Interviewer: The target is the bacterial addiction module toxin RelE: MKPTRRHKQFKKHFKIRIVPNKKLILQFQECLILFKAGHRGYLLNDHALTGKLAGKRAFSVAGNIRVVYEETEDVITFLDIGSHNQVYR

The starting antibody Fv, numbered sequentially along each chain, is: VH: EVQLVESGGGVVQPGGSLRLSCAASGFTISYSYMHWVRQAPGKGLEWVSVISGIDGSTYYADSVKGRFSISRDDSKNSLYLQMNSLRTEDTALYYCAKEEIDFDDETEKYTSEIDVWGQGTTVTVSS VL: QSVLTQPPSASGTPGQRVTISCSGSSSNIGSYSVNWYQQLPGTAPKLLIYSNNNRPSGVPDRFSGSKSGTSASLAISGLQSEDEADYYCAALENIFTWVFGGGTKLTVL

The two are predicted to dock like this:
């Protein structure tokens, strides 16, 4: 499994968008386990992004919550987390 | 310098009502889990109620369900406890308390603790 | 009846090591971290140990915590007279709600 890193924006938005909701924290932990185990596809709805976010990917945490990330040969960087409207606009 | 200041305690007869307030400073109350915890004279700590961060969900100890209502006013950064149908066993010092929650995204460690307490406000229910 | 069980009292002499136990169930201590609180007479509780064994800033290293299964323990080494207080364990009962131990009154002889 490639190492994962977090952009400052991801850390900031995780703290204000996810941490105040304990259910979302637990759901993120479960999704991260699946993501690190390589269970991307349909389990996480992991997909490439288009348009402004071309070259990036996203996966689902719960309902409308997405993680946007960038994957290089050596590292995965989590760029943002939030609702569909928060992360795609 | 997180601070919590309770008020609104007093003496009330059984069956009466009382509303407690807690003014918060040094943090934004709507991003935190906020609690009421009580301590009867000479007794231990008893968890009473919580209101969740942004979504405002509320949870109560069985001993107060249906009688107490926790709420907050985000514009005043204040927490409240409406206490109805009071009983003598509700006599206690009532603390407002803040839960600190963190998730370290690099170690993936979740931590949760009630870390900041006010000095409490006394409620006495007696005839 | 508190959900978490602590001995009602404990005692020691200066310099001794004292332990205070906290017994729960799979739904609380078995599933979630244990926190410990110190309450000096006439004061609000103060966080002493969080996440089973971590000390907040300003808490002396003679205080330590541990957890095994559904039980937890607070240890105080090098007991001092200012350690005379009530001690409470606490844990989540589920992700939203909390339970406290009944408290242990520590006397320093």
């Amino acid at each position: 499994m490639k190492p994962t890193r977090r952009h400052k924006q991801f850390k900031k938005h995780f703290k204000i968008r996810i941490v105040p909701n304990k259910k979302l924290i637990l759901q993120f932990q479960e999704c991260l386990i699946l993501f690190k185990a390589g269970h991307r596809g349909y389990l996480l709805n992991d997909h490439a992004l288009t348009g402004k976010l071309a070259g990036k990917r996203a996966f689902s945490v719960a309902g409308n919550i997405r993680v946007v990330y960038e994957e290089t040969e050596d590292v995965i960087t989590f760029l943002d987390i939030g609702s569909h409207n928060q992360v795609y606009r | 310098e997180v601070q919590l200041v309770e008020s609104g305690g007093g003496v009330v007869q059984p069956g009466g009502s009382l509303r407690l307030s807690c003014a918060a400073s040094g943090f934004t109350i709507s991003y935190s889990y906020m609690h009421w915890v009580r301590q009867a004279p000479g007794k231990g700590l008893e968890w009473v109620s919580v209101i969740s961060g942004i979504d405002g969900s509320t949870y109560y100890a069985d001993s107060v369900k249906g009688r107490f209502s926790i709420s907050r006013d985000d514009s005043k950064n204040s927490l409240y406890l409406q206490m109805n149908s009071l009983r003598t066993e509700d006599t206690a010092l009532y603390y407002c308390a803040k839960e600190e929650i963190d998730f370290d995204d690099e170690t993936e460690k979740y931590t949760s603790e009630i870390d900041v307490w006010g000095q409490g406000t006394t409620v006495t229910v007696s005839s | 009846q508190s959900v978490l069980t602590q001995p009602p009292s404990a005692s020691g002499t200066p310099g001794q090591r004292v332990t205070i136990s906290c017994s729960g169930s799979s739904s609380n201590i078995g599933s979630y971290s244990v926190n410990w609180y110190q309450q000096l007479p006439g004061t609000a509780p103060k966080l002493l140990i969080y996440s089973n064994n971590n000390r907040p800033s300003g808490v002396p290293d003679r205080f330590s915590g541990s957890k095994s299964g559904t039980s937890a323990s607070l240890a105080i080494s090098g007991l001092q007279s200012e350690d005379e207080a009530d001690y409470y364990c606490a844990a989540l009962e589920n992700i939203f709600t909390w339970v406290f131990g009944g408290g242990t009154k520590l006397t320093v002889l």

Designer: Every structure and outcome here is a computer prediction, with nothing measured in a lab.

Interviewer: The first candidate changes heavy-chain tyrosine 33 to tryptophan, isoleucine 101 to methionine and glutamate 108 to leucine. Is binding up, down or flat?

Designer: Tyr33 holds target Pro20 and Lys22, Ile101 touches target Val19 and Lys22, and Glu108 forms salt bridges with target Arg6 and Lys36. Predicted binding is down, so the starting design remains our reference. No reliable pose emerges, but leucine cannot form those bridges, which may contribute.

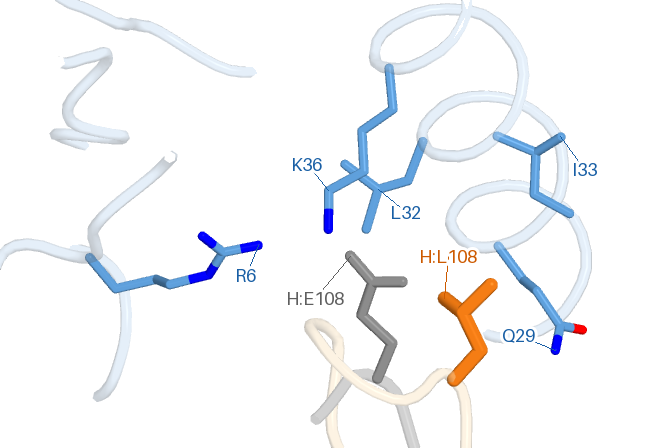
Heavy-chain glutamate 108 to leucine near target Arg6 and Lys36, with the old side chain gray, the new orange and target residues blue. Only one of the repeated predictions is pictured each time, with dashes for its possible hydrogen bonds; a bond that most other predictions lack is treated as absent in the text.

Interviewer: True or false: heavy-chain tyrosine 59 to isoleucine, glutamate 99 to asparagine and glutamate 108 to arginine would boost affinity.

Designer: Tyr59 grazes target Lys23, Glu99 pairs with target Lys22, and Glu108 has its bridges. False; predicted affinity drops sharply. The pose is uncertain, though arginine probably repels the positive residues that glutamate attracts.

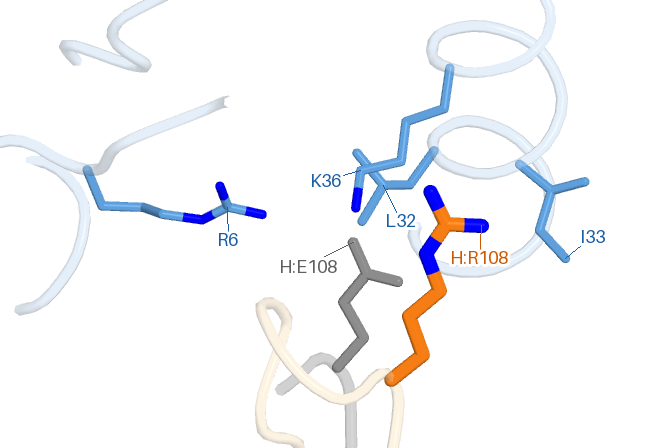
Heavy-chain glutamate 108 to arginine, overlaid on the reference pose near target Arg6 and Lys36.

Interviewer: Do heavy-chain tyrosine 33 to tryptophan, glycine 53 to serine and isoleucine 101 to threonine make a gain-of-binding variant?

Designer: The original residues gather around target Val19, Pro20 and Lys22. No, it loses predicted binding. Tryptophan may crowd that target loop, but there is no dependable structure to confirm it.

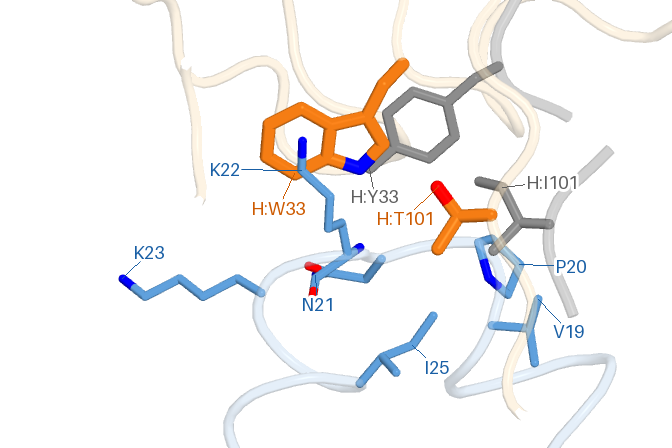
Heavy-chain tyrosine 33 to tryptophan and isoleucine 101 to threonine, near target Pro20 and Lys22.

Interviewer: What do heavy-chain glutamate 99 to aspartate, phenylalanine 103 to valine and glutamate 106 to arginine do to affinity?

Designer: Glu99 bridges to target Lys22, Phe103 nestles against target Phe14, Phe28 and Gln29, and Glu106 skims target Lys11. The mutations greatly reduce computed affinity, leaving the placement unresolved. Valine plausibly underfills the aromatic patch, and aspartate may be too short for the bridge.

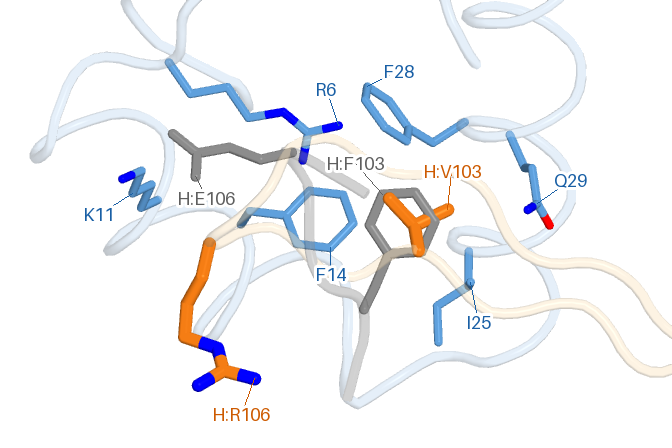
Heavy-chain phenylalanine 103 to valine and glutamate 106 to arginine, near target Lys11, Phe14 and Phe28.

Interviewer: With heavy-chain tyrosine 33 to aspartate, glycine 53 to aspartate and isoleucine 101 to leucine, is binding tighter than the reference's?

Designer: These positions again face target Val19, Pro20 and Lys22. No; modelled binding is far weaker, with no settled pose. Negative charge apparently cannot replace the tyrosine's packing, though no mutation is isolated.

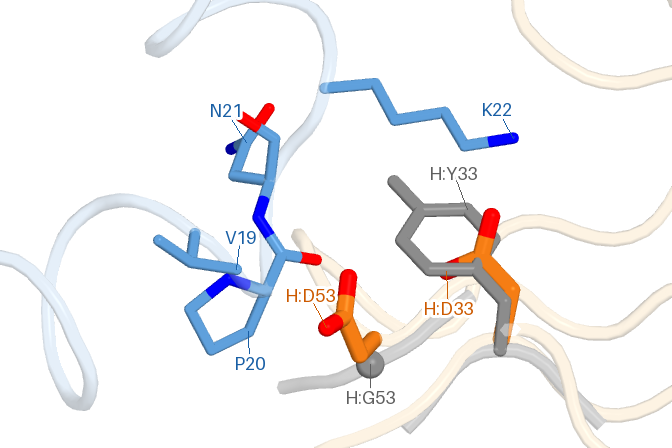
Heavy-chain tyrosine 33 and glycine 53 to aspartate, overlaid on the reference pose near target Pro20 and Lys22.

Interviewer: Up, down or flat for heavy-chain tyrosine 33 to tryptophan and tyrosine 110 to glutamine, plus light-chain isoleucine 95 to glutamate?

Designer: Tyr33 holds the target loop, Tyr110 rests on target Ile25, and Ile95 covers target Lys22, Lys23 and Leu26. Far down, by prediction. The new contacts are unclear, but the polar replacements probably sacrifice hydrophobic packing.

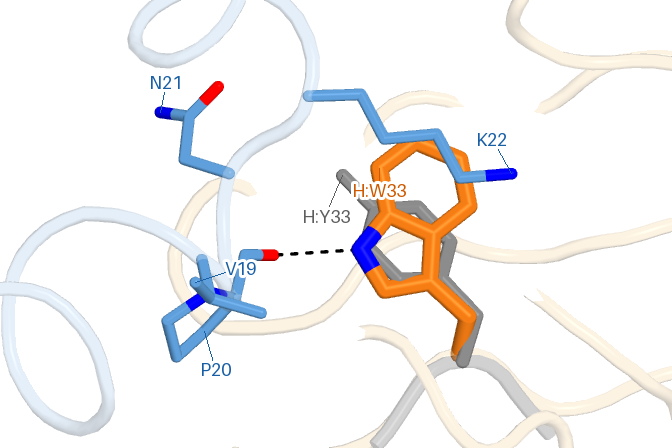
Heavy-chain tyrosine 33 to tryptophan, near target Pro20 and Lys22.

Interviewer: True or false: heavy-chain tyrosine 31 to leucine, isoleucine 101 to glutamate and tyrosine 110 to serine would raise affinity.

Designer: Tyr31 brushes target Pro20, Ile101 meets target Val19 and Lys22, and Tyr110 meets target Ile25. False; expected affinity falls. Without a trustworthy pose, lost nonpolar contact is only a guess.

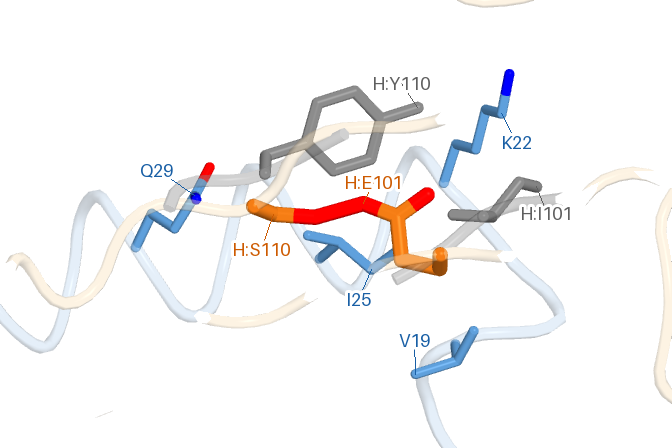
Heavy-chain isoleucine 101 to glutamate and tyrosine 110 to serine, near target Val19, Lys22 and Ile25.

Interviewer: Is there a gain from heavy-chain tyrosine 59 to alanine, with light-chain leucine 92 to glutamine and isoleucine 95 to arginine?

Designer: Tyr59 and Leu92 lightly touch target Lys23 and Lys22 respectively, while Ile95 lies against both. No, a loss is predicted, with uncertain geometry. Arginine beside those lysines may be repelled.

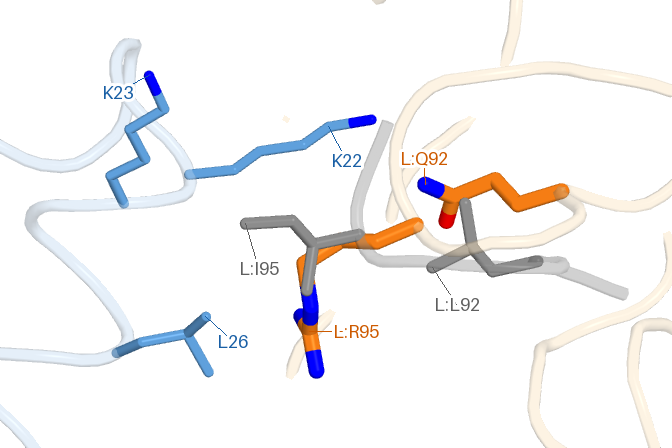
Light-chain isoleucine 95 to arginine and leucine 92 to glutamine, near target Lys22, Lys23 and Leu26.

Interviewer: What happens with heavy-chain glutamate 99 to glutamine and glutamate 108 to phenylalanine, plus light-chain phenylalanine 96 to glutamate?

Designer: Both glutamates form salt bridges, and Phe96 leans on target Lys22 and Lys23. Predicted affinity falls steeply. No clear pose results, plausibly because the bridging charges are gone.

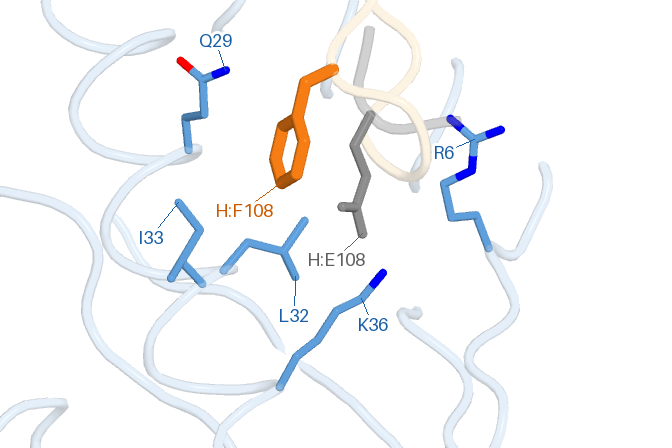
Heavy-chain glutamate 108 to phenylalanine, near target Arg6, Leu32 and Lys36.

Interviewer: Does binding tighten with heavy-chain tyrosine 33 to leucine and tyrosine 59 to phenylalanine, plus light-chain leucine 92 to isoleucine?

Designer: Tyr33 hydrogen-bonds to the target backbone at Pro20 and Lys22; the others make only glancing contact. No; computed binding is weaker, and the starting design is still the reference. The pose is doubtful, but losing Tyr33's hydroxyl could matter.

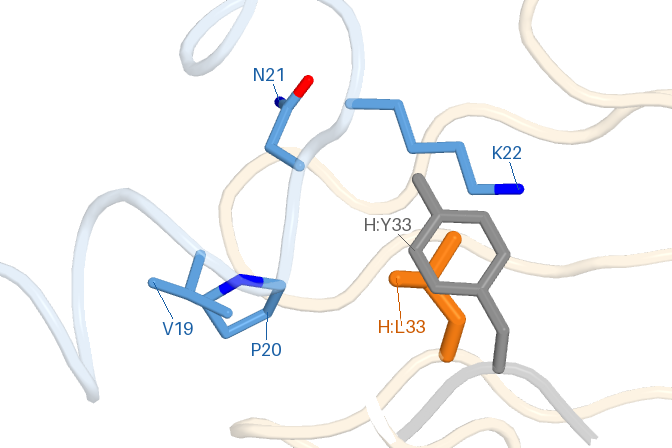
Heavy-chain tyrosine 33 to leucine, near target Pro20 and Lys22.

Interviewer: Up, down or flat for heavy-chain tyrosine 110 to methionine alone?

Designer: Tyr110, in CDR-H3, sits on target Ile25. Predicted binding goes far up, making this the reference. Met110 touches both target Lys22 and Ile25. Heavy-chain Phe103 also reaches that isoleucine, while heavy-chain Ser57 and the Glu108 backbone gain hydrogen bonds to target Lys23 and Gln29 respectively. Heavy-chain Tyr33 loses its bond to target Pro20. A flexible, nonpolar side chain probably fits this helix better than a rigid ring, letting its neighbours settle.

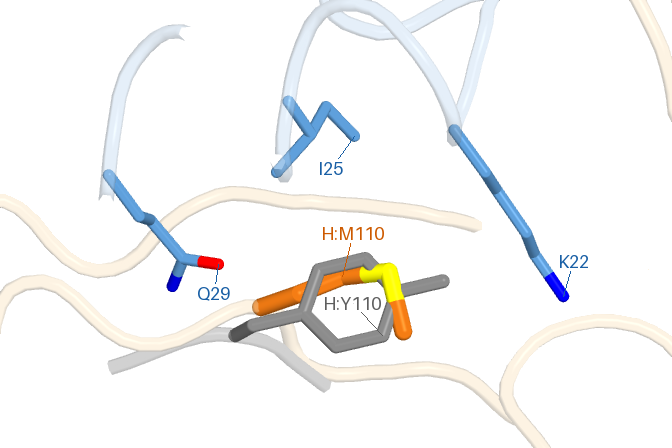
Heavy-chain tyrosine 110 to methionine, near target Lys22, Ile25 and Gln29.

Interviewer: True or false: adding heavy-chain isoleucine 54 to valine and isoleucine 101 to threonine, with light-chain phenylalanine 96 to tyrosine, would boost affinity.

Designer: Ile54 contacts target Pro20, Ile101 target Val19 and Lys22, and Phe96 target Lys22 and Lys23. True, predicted affinity rises, and all three join the reference. Val54 keeps the proline, Thr101 keeps only the lysine, and Tyr96 makes little contact. Heavy-chain Met110 gains target Leu26 and a backbone hydrogen bond to target Gln29, which heavy-chain Lys109 now touches, although the Ser57 and Glu108 hydrogen bonds disappear. The mutated residues' own contacts don't explain the gain; CDR-H3 may be seated better.

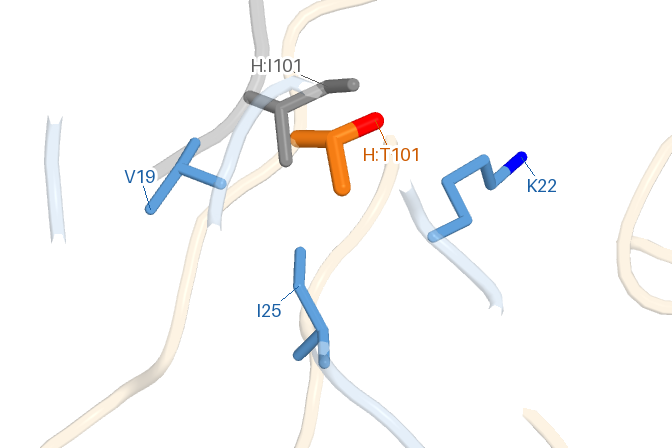
Heavy-chain isoleucine 101 to threonine, near target Val19, Lys22 and Ile25.

Interviewer: Should heavy-chain serine 52 to asparagine, glycine 53 to histidine and glutamate 108 to aspartate count as gaining binding?

Designer: Ser52 and Gly53 lack lasting contacts in this reference, while Glu108 meets target Leu32 and bridges to target Lys36. Yes, it gains predicted binding and becomes the reference. His53 hydrogen-bonds to target Pro20's backbone, Asp108 bridges to both target Arg6 and Lys36, and Asn52 remains uninvolved. Either new interaction could be responsible.

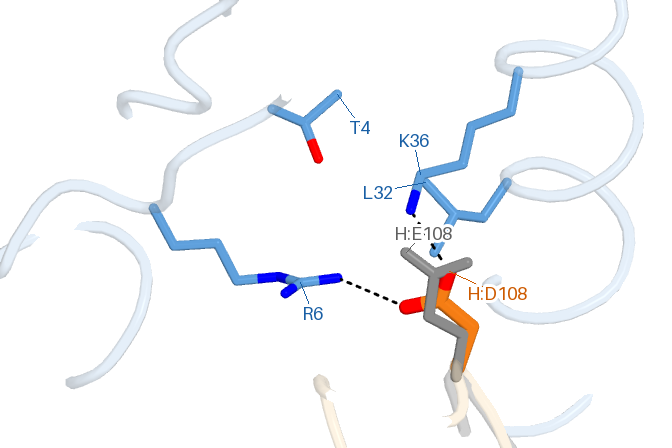
Heavy-chain glutamate 108 to aspartate, near target Arg6, Leu32 and Lys36.

Interviewer: What do heavy-chain tyrosine 33 to methionine and serine 112 to phenylalanine, with light-chain isoleucine 95 to leucine, do to affinity?

Designer: All three originals touch target Lys22, Ser112 only faintly. Modelled affinity is greatly reduced, without a credible pose. Methionine lacks the tyrosine's hydroxyl, and phenylalanine may crowd the lysine.

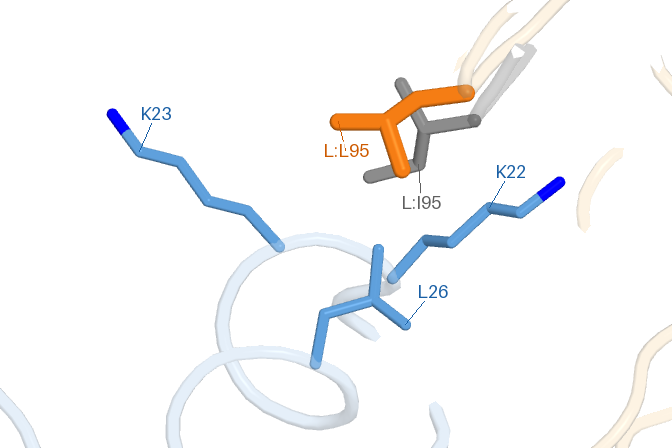
Light-chain isoleucine 95 to leucine, near target Lys22, Lys23 and Leu26.

Interviewer: Is binding tighter with heavy-chain tyrosine 33 to leucine and aspartate 105 to asparagine, plus light-chain isoleucine 95 to valine?

Designer: Tyr33 bonds to target Lys22's backbone, Asp105 pairs with target Arg6, and Ile95 spans target Lys22, Lys23 and Leu26. No; predicted binding is weaker. Leu33 keeps the packing without the hydrogen bond, Asn105 trades the bridge for contact with target Lys11, and Val95 misses target Lys23. Each loss may contribute.

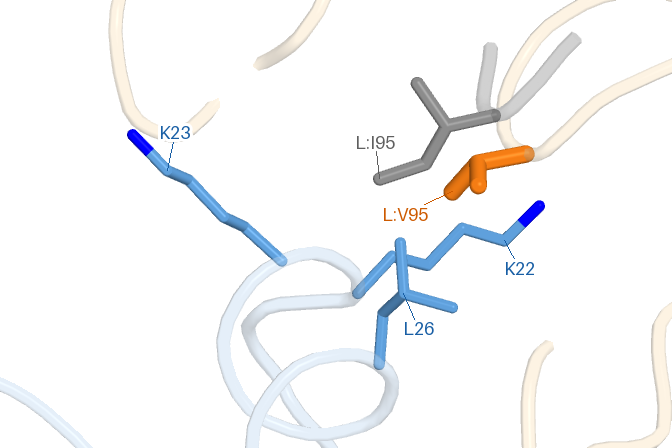
Light-chain isoleucine 95 to valine, near target Lys22, Lys23 and Leu26.

Interviewer: Up, down or flat for heavy-chain tyrosine 33 to arginine and aspartate 108 to glutamate, with light-chain isoleucine 95 to valine?

Designer: Tyr33 and Ile95 hold target Lys22, and Asp108 pairs with target Arg6 and Lys36. Computed binding is far down, and the pose is unreliable. Glu108 and Val95 each allow a defined pose in other candidates, so arginine beside the target's lysine is the likeliest cause.

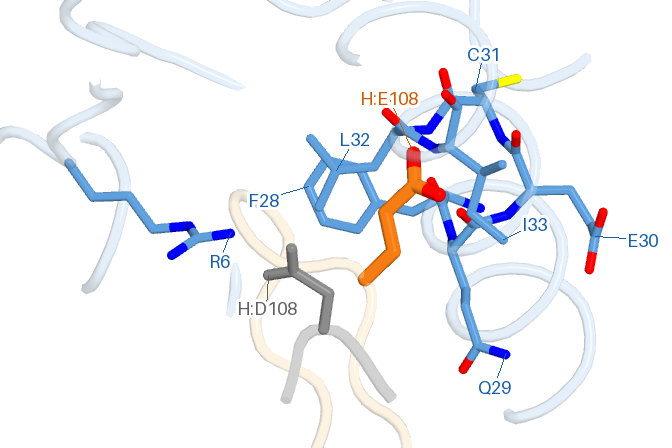
Heavy-chain aspartate 108 to glutamate, overlaid on the reference pose near target Arg6 and Leu32.

Interviewer: True or false: heavy-chain tyrosine 33 to histidine, histidine 53 to glycine and methionine 110 to tyrosine would raise affinity.

Designer: Tyr33 and His53 bond to the target backbone, and Met110 lies along target Lys22, Ile25 and Leu26. False; expected affinity drops sharply. His33 bonds to target Val19's backbone and Tyr110 to target Lys22, but Tyr110 misses target Leu26, Gly53 loses the bond to target Pro20, and heavy-chain Phe103 leaves target Ile25. Giving up methionine probably matters, given its effect alone.

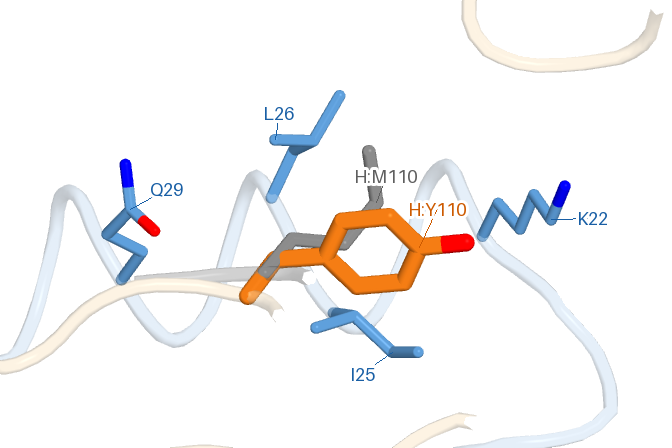
Heavy-chain methionine 110 to tyrosine, near target Lys22, Ile25 and Leu26.

Interviewer: Do heavy-chain glutamate 99 to tyrosine, aspartate 108 to glutamine and lysine 109 to histidine give a gain?

Designer: The acids bridge to target Lys22, Arg6 and Lys36, and Lys109 touches target Gln29. No, the predicted loss is large. The new contacts can't be placed, but removing both negative charges is the probable reason.

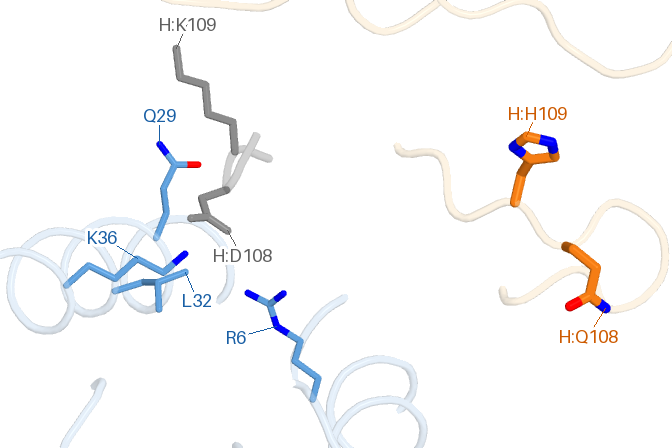
Heavy-chain aspartate 108 to glutamine and lysine 109 to histidine, overlaid on the reference pose near target Arg6, Gln29 and Lys36.

Interviewer: Which design is best overall?

Designer: The one carrying heavy-chain Asn52, His53, Val54, Thr101, Asp108 and Met110 with light-chain Tyr96. It is predicted to bind far better than the start, with a confidently modelled interface.

Its sequence is: VH: EVQLVESGGGVVQPGGSLRLSCAASGFTISYSYMHWVRQAPGKGLEWVSVINHVDGSTYYADSVKGRFSISRDDSKNSLYLQMNSLRTEDTALYYCAKEETDFDDETDKMTSEIDVWGQGTTVTVSS VL: QSVLTQPPSASGTPGQRVTISCSGSSSNIGSYSVNWYQQLPGTAPKLLIYSNNNRPSGVPDRFSGSKSGTSASLAISGLQSEDEADYYCAALENIYTWVFGGGTKLTVL

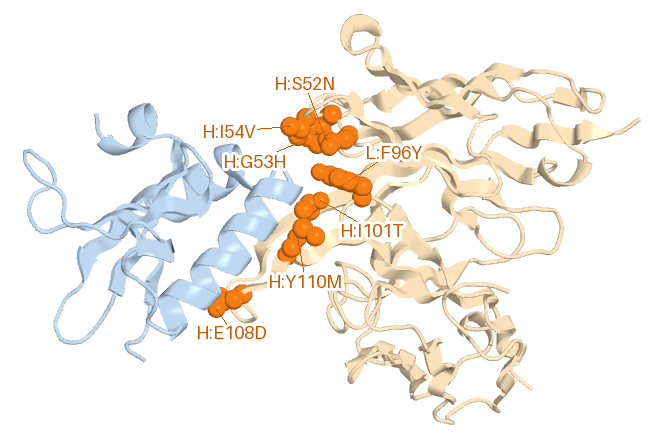
The final complex, with the target pale blue, the binder pale orange and side chains that differ from the start as orange spheres.

Interviewer: What does this target want from a binder?

Designer: The predictions favor acids facing its positive residues: heavy-chain Glu99 for target Lys22, Asp102 for target Lys15, Asp105 for target Arg6, and Asp108 for target Arg6 and Lys36. They favor nonpolar packing on its helices, with aromatic heavy-chain Phe103 against target Phe14 and Phe28, flexible heavy-chain Met110 along target Ile25 and Leu26, and light-chain Ile95 alongside. Heavy-chain Tyr33 and His53 supply hydrogen bonds to the target backbone.

Only Met110's benefit is isolated; the rest is inferred from contacts and combined mutations. With that caution, the predictions favor keeping heavy-chain Tyr33 and light-chain Ile95, and avoiding neutralized bridging acids, a smaller heavy-chain residue 103, a polar or bulky ringed residue at heavy-chain 110, and positive charges facing the target's Arg6, Lys22 or Lys36.